Antibody Fv substitutions against Metallosphaera sedula Alba

The target is the DNA/RNA-binding protein Alba from Metallosphaera sedula: MILARVTDTGIECTINRFIFQSRFMNVVKVLMERGNQFVVSRNKPIEEQVLDIISSFNQGIKDVELKGYGREIDRTVDVYNVLKEKLGDGVVLVDVSIGSEFKDKRRVSYLLFRLRKSF

The starting Fv, with heavy (HC) and light (LC) chains, is: VH: EVQLVESGGGLVKPGGSLRLSCAASGFTFSEYFMHWVRQAPGKGLEWVSSIFDSSTLKYYADSVKGRFTISRDNSGNSLFLQMNSLRVEDTAVYYCAREDLYPPLRPNPDAYFNWGQGTLVTVSS VL: QSVLTQTPSASGTPGQRVTISCSGSRSLIGNNGIYWFQQFPGAAPQLLIYRTNERASGVPARFSGSKSDTSASLAISGLRSEDEAHYYCAAYEINNKRWVFGGGTKVTVL

Co-folded model of the target and the binder:
């Protein structure tokens, strides 16, 4: 499993060669508490998905997850890019994770951004 | 100074139409989420419709969906509400409101949510 | 079908603390920030509290907000005659893309 951390100046990637359940749980606890998860959909405009995240931050939620599966991975980056353009320093990309899950007897790749408002 | 000025209210019969306008000044209109909120005489506030800064995202209360259309002209700093097939229960003061979607980078918290003075719509036989 | 329920009235004498409640579901109140608007007779509403407990600019410190999973509260400490108004709680439901307003509470200063 690949763990990535985002700083103000770029992305720092940490590759763990080996992860036990206990070690994985500790890494998740250190990085951030889970917030609301937004799963990217091709049925929604990019702007609407950006609006949902901005609205969540404006209501006082500090941490959100932005996740995309399969062919929605490029749209997940698009949503992040538009969000960053609108909020600038008001949003921090805390973590980037890639992996896969079984869905309907198929392995489906995903991209996961962990985002934090900086106010 | 932020200003929102509604106009276009009046008396109309059931089944009729009206178009409300809201003139905005004192801020960069295109950067704000805009709302229509109404208040029937002696009653509380009821959300009607919202439009995102790009004009592509529009949302409506179930009570007005299919009858009302929100729009904006960002170059003319104006918000609109086209009201068709008006009913007696649409009688209300209609407020224009702005909401700042990008508030953490602005120094003034007053920019978060501001209201106009309202325009009265009366639907009566 | 989301509803915010407020008691229709509250009263107090000058200097007293008055608390206004706003009830709703966990998905509406617990999961969303709560806004409070103040409306004087004949005037437009004004933002008083946002994000449950943050005061808008110029709002006196005697106004404060809080919430639990199913209830939000606005407290007015040191009640003054100029606080006589209607108070509305509100929330934006992100999943349903709509604002929900409470029915309002009229605060009377005796």

The site centres on a target helix running from acidic Glu47 and Glu48, past hydrophobic Leu51 and Ile54, to polar Asn58 and Gln59. Lys86, Leu87 and Phe119 extend this surface. Binder residues carry HC or LC, and numbering is sequential along each chain. All structures and binding outcomes here are predictions, with no affinity measurements behind them.

Round 1 changes HC phenylalanine 33 to leucine and HC leucine 105 to methionine, and is predicted to diminish binding sharply. In the parent, the best design so far, these residues rest on target Leu51 and Leu87 respectively. The variant cannot be placed reliably on the target, so contacts cannot explain the loss.

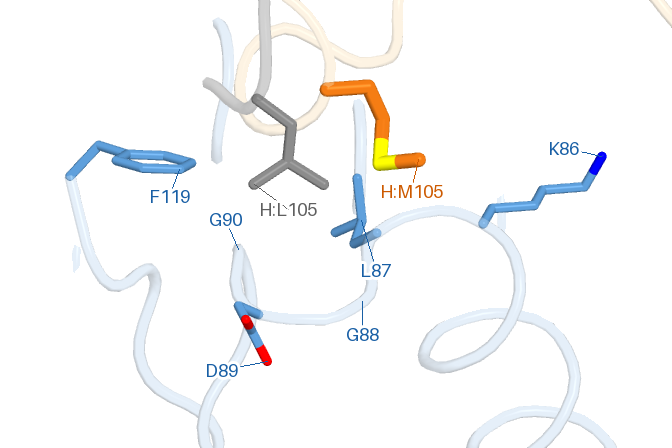
HC leucine 105 to methionine, overlaid on the parent's pose near target Lys86 and Leu87, with the old side chain gray, the new orange and target residues blue. Here and below, any dashes link polar atoms that lie close in one sampled model; some don't hold up in repeat predictions, and the text doesn't count them.

In round 2, HC proline 104 to isoleucine and HC aspartate 110 to glutamate are predicted to boost binding. HC Ile104 keeps proline's contact with target Phe119 and also reaches Gly90, while HC position 110 has no lasting contact either way. The branched side chain may cover this patch better, though its effect is not isolated. Both substitutions enter the parent.

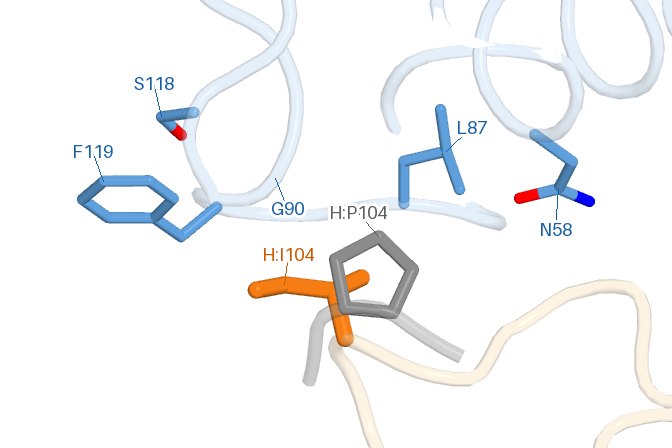
HC proline 104 to isoleucine beside target Gly90 and Phe119.

Round 3 takes HC tyrosine 59 to glutamate and HC leucine 105 to phenylalanine, which is predicted to diminish binding greatly. The tyrosine hydrogen-bonds to target Glu48 and lies against Leu51. Glutamate does neither, and Glu48 probably repels it. HC Phe105 only grazes Leu87, where leucine packs. A new salt bridge from LC Lys97 to Glu48 does not compensate, and the parent stays.

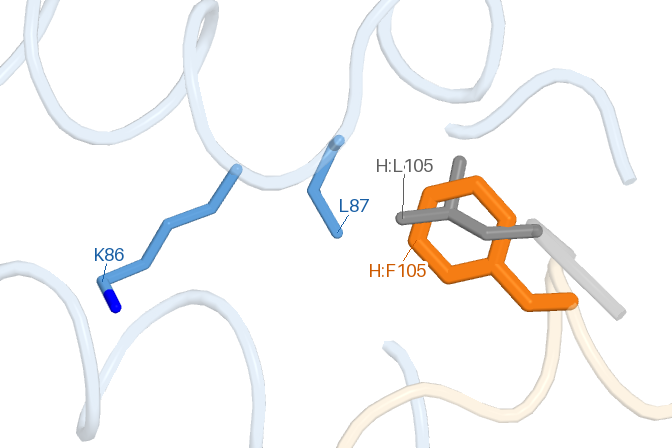
HC leucine 105 to phenylalanine near target Lys86 and Leu87.

Round 4, LC arginine 51 to histidine with LC tyrosine 92 to histidine, is predicted to diminish binding severely. LC His51 retains the contacts with target Asn58 and Gln59 and removes a positive charge near Lys117. LC His92 keeps its backbone hydrogen bond to Gln59 but leaves Ser55, and HC Tyr59 stops packing against Glu48. The lost packing may outweigh any relief of repulsion.

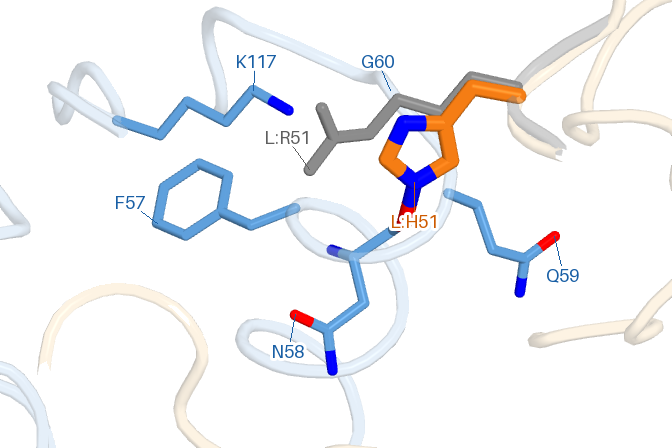
LC arginine 51 to histidine near target Asn58, Gln59 and Lys117, with the parent overlaid on the new pose.

The single substitution of round 5, LC glycine 33 to alanine, is predicted to boost binding. The backbone hydrogen bond to target Gln59 persists, and alanine now packs against that residue too. Its methyl group plausibly fills a small gap and may steady the loop. Although HC Ser54 loses its hydrogen bond to Glu47, this design becomes the parent.

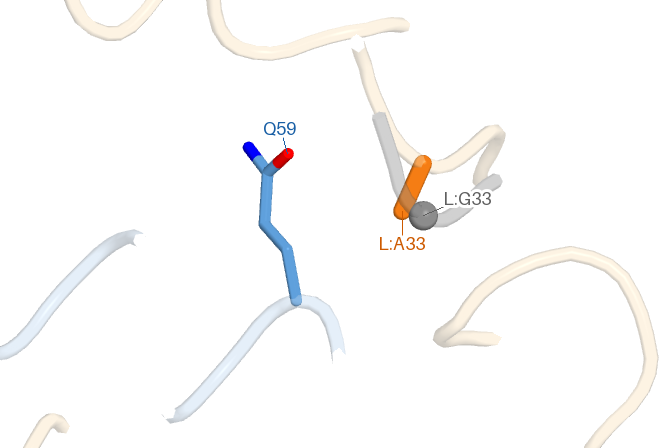
LC glycine 33 to alanine beside target Gln59.

Round 6 pairs HC leucine 101 to tyrosine with HC proline 103 to histidine and is predicted to diminish binding. HC Tyr101 keeps the backbone bond to target Asn58 and adds contact with Leu51 and Ile54, while HC His103 gives up proline's contact with Asn58. Neighbouring loop residues gain contacts, so removing the rigid proline may reshape the loop. Neither change is kept.

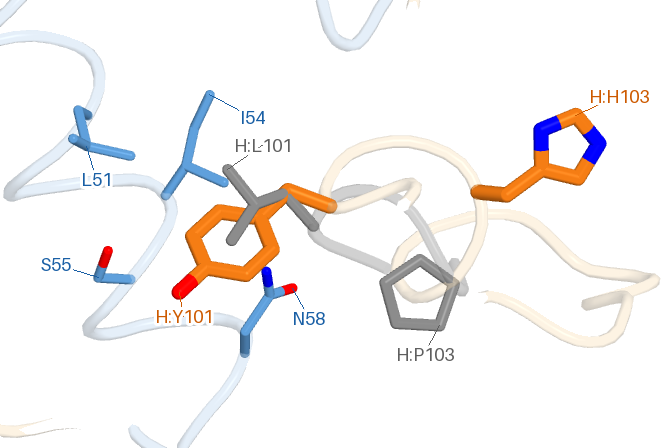
HC leucine 101 to tyrosine and HC proline 103 to histidine near target Leu51, Ile54 and Asn58.

With HC isoleucine 104 to valine and HC leucine 105 to methionine, round 7 is predicted to leave binding about unchanged. Valine still touches target Gly90 but trades Phe119 for Leu87. Methionine loses contacts that are already marginal, and HC Ser54 regains Glu47. The parent is retained. Methionine's tolerance here suggests that HC Leu33 is the costlier change in round 1.

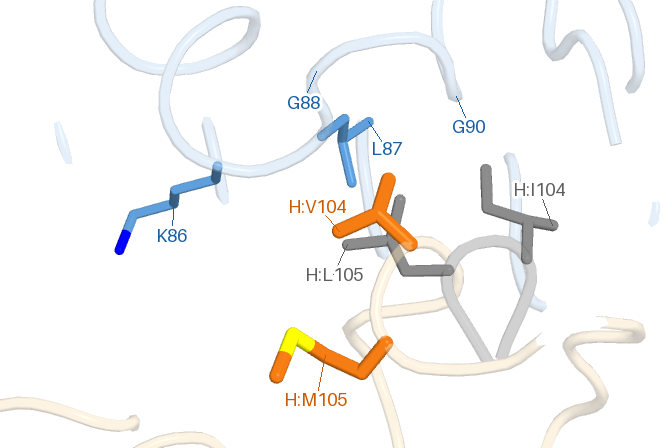
HC isoleucine 104 to valine and HC leucine 105 to methionine near target Leu87 and Gly90, with the parent overlaid on the new pose.

Round 8 returns HC isoleucine 104 to proline and changes LC alanine 33 to glutamine; the pair is predicted to diminish binding substantially. Proline touches target Leu87 as well as Gly90 and Phe119, and glutamine adds a hydrogen bond to the Gln59 backbone, so these contacts do not explain the drop. LC Arg51 does lose its packing against Gln59, hinting that glutamine crowds it.

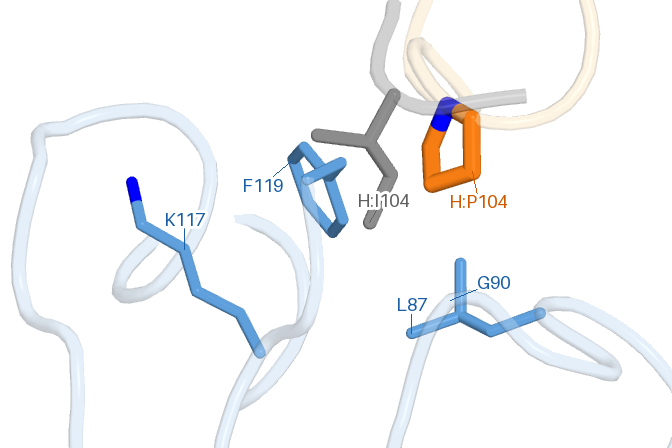
HC isoleucine 104 to proline near target Leu87, Gly90 and Phe119.

In round 9, HC tyrosine 102 to valine and LC tyrosine 92 to lysine are predicted to diminish binding sharply. The parent's HC Tyr102 covers target Ile54 and Leu87, and LC Tyr92 lies against Ser55. Both broad rings may be needed, but the variant yields no dependable pose to check this against.

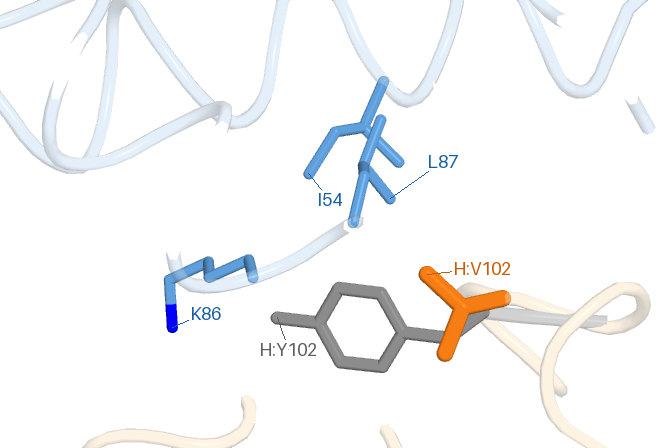
HC tyrosine 102 to valine near target Ile54, Lys86 and Leu87.

Round 10 changes HC phenylalanine 33 to tyrosine and LC threonine 52 to asparagine, and is predicted to boost binding. Either ring sits on target Leu51, and LC position 52 makes no steady contact before or after. The gain may be indirect: HC Phe52 and HC Ser54 pick up Glu47, and HC Leu57 replaces HC Tyr59 against Leu51. Both substitutions are carried forward, with their separate contributions unknown.

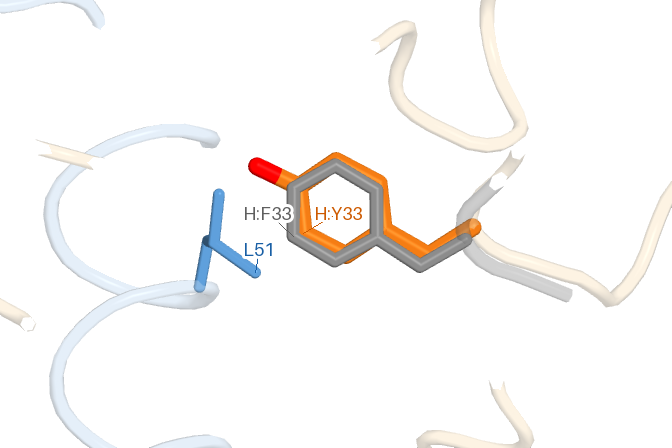
HC phenylalanine 33 to tyrosine beside target Leu51.

Round 11, HC tyrosine 33 to phenylalanine plus HC phenylalanine 52 to arginine, is predicted to diminish binding greatly. Arginine forms a salt bridge with target Asp52 and a hydrogen bond to the Leu51 backbone, but forfeits the ring's packing against Glu47 and Lys86. HC Phe33 and HC Leu57 lose Leu51, and HC Thr56 loses Glu47. The new polar bonds apparently cannot pay for the disturbed cluster.

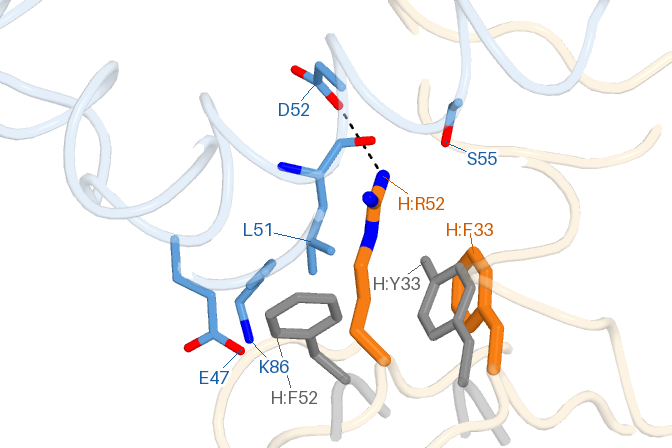
HC phenylalanine 52 to arginine and HC tyrosine 33 to phenylalanine near target Glu47, Leu51 and Asp52.

HC isoleucine 104 to phenylalanine and LC isoleucine 94 to glutamine, in round 12, are predicted to diminish binding severely. HC Phe104 loses target Gly90 and only brushes Phe119. LC Gln94 hydrogen-bonds to Ser56 and the Asp52 backbone, but packs only against Ser55, whereas isoleucine also covers Asp52, Ser56 and Gln59. Close fit seems to matter more here than added hydrogen bonds, which must compete with water.

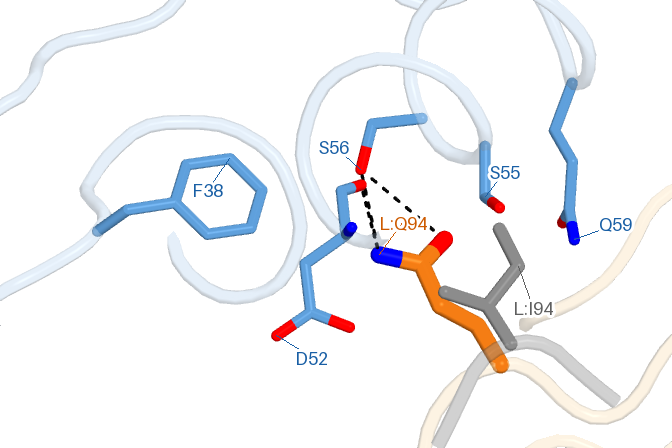
LC isoleucine 94 to glutamine near target Asp52, Ser55, Ser56 and Gln59.

Round 13 takes HC tyrosine 59 to aspartate and HC aspartate 100 to glycine, which is predicted to diminish binding substantially. HC Asp59 loses target Glu48, and HC Phe52, HC Ser54 and HC Thr56 all release Glu47. HC position 100 only skims Asn58 in either form. As in round 3, an acid facing the glutamates is a likely cause, though glycine could also loosen its loop.

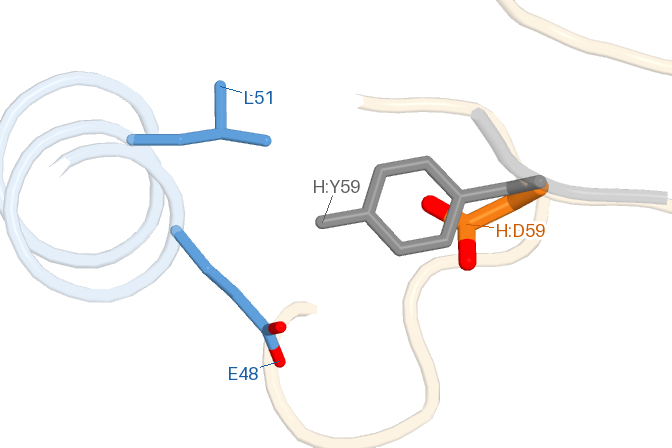
HC tyrosine 59 to aspartate near target Glu48 and Leu51.

In round 14, HC serine 54 to tyrosine and HC leucine 101 to isoleucine are predicted to diminish binding. Tyrosine drops serine's hydrogen bond to target Glu47. Isoleucine keeps the backbone bond to Asn58 but misses Leu51 and Ile54, which leucine reaches in this parent, perhaps because it branches farther from the backbone.

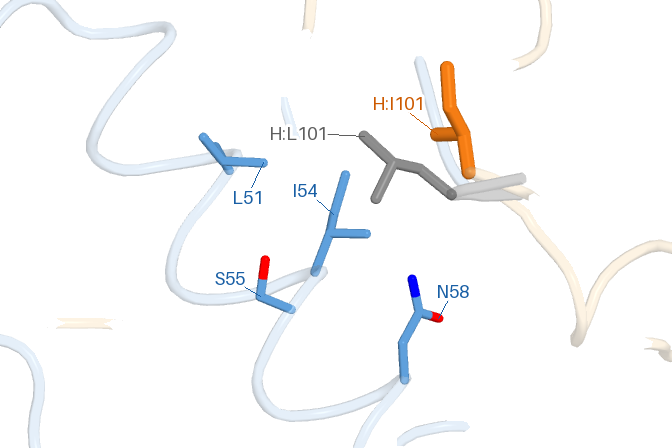
HC leucine 101 to isoleucine near target Leu51, Ile54 and Asn58.

Round 15 combines HC tyrosine 102 to threonine with LC isoleucine 94 to phenylalanine and is predicted to diminish binding sharply. No trustworthy pose emerges. Threonine may be too short to cover target Ile54 and Lys86 as tyrosine does, and phenylalanine may be too bulky beside Ser55 and Ser56.

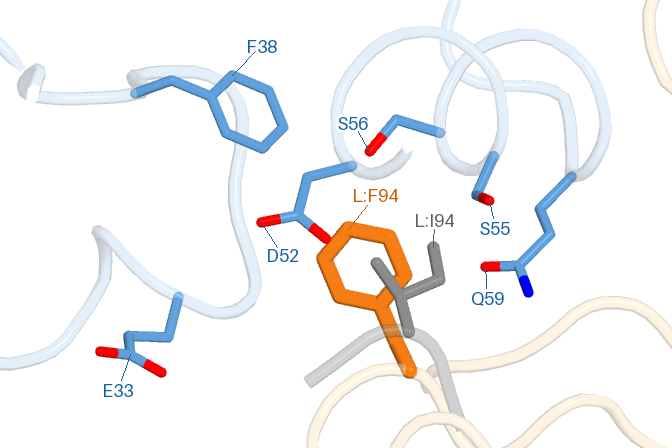
LC isoleucine 94 to phenylalanine near target Asp52, Ser55, Ser56 and Gln59.

The best design comes from round 10 and is predicted to bind far better than the start. It carries HC Tyr33, HC Ile104, HC Glu110, LC Ala33 and LC Asn52: VH: EVQLVESGGGLVKPGGSLRLSCAASGFTFSEYYMHWVRQAPGKGLEWVSSIFDSSTLKYYADSVKGRFTISRDNSGNSLFLQMNSLRVEDTAVYYCAREDLYPILRPNPEAYFNWGQGTLVTVSS VL: QSVLTQTPSASGTPGQRVTISCSGSRSLIGNNAIYWFQQFPGAAPQLLIYRNNERASGVPARFSGSKSDTSASLAISGLRSEDEAHYYCAAYEINNKRWVFGGGTKVTVL

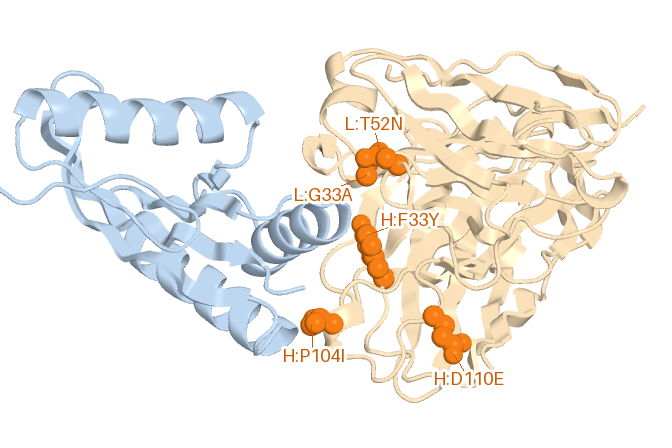
The final complex, with the target pale blue, the binder pale orange and side chains that differ from the start as orange spheres.

The predictions favor aromatic and aliphatic cover over target Leu51 and Ile54, supplied by HC Tyr33, Phe52, Leu57, Leu101 and Tyr102. They favor neutral hydroxyl groups at HC Ser54, Thr56 and Tyr59 facing target Glu47 and Glu48, and a branched aliphatic residue at HC position 104. Around target Ser55 and Gln59, the preferred set is small LC Ala33, aromatic LC Tyr92 and branched LC Ile94. The salt bridges from HC Asp53 to target Lys86 and from LC Lys97 to target Asp52 remain, untested by substitution.

Although most evidence comes from paired changes, the predictions argue against acids at HC position 59, removing the interface's aromatic rings, and trading close packing for extra polar bonds.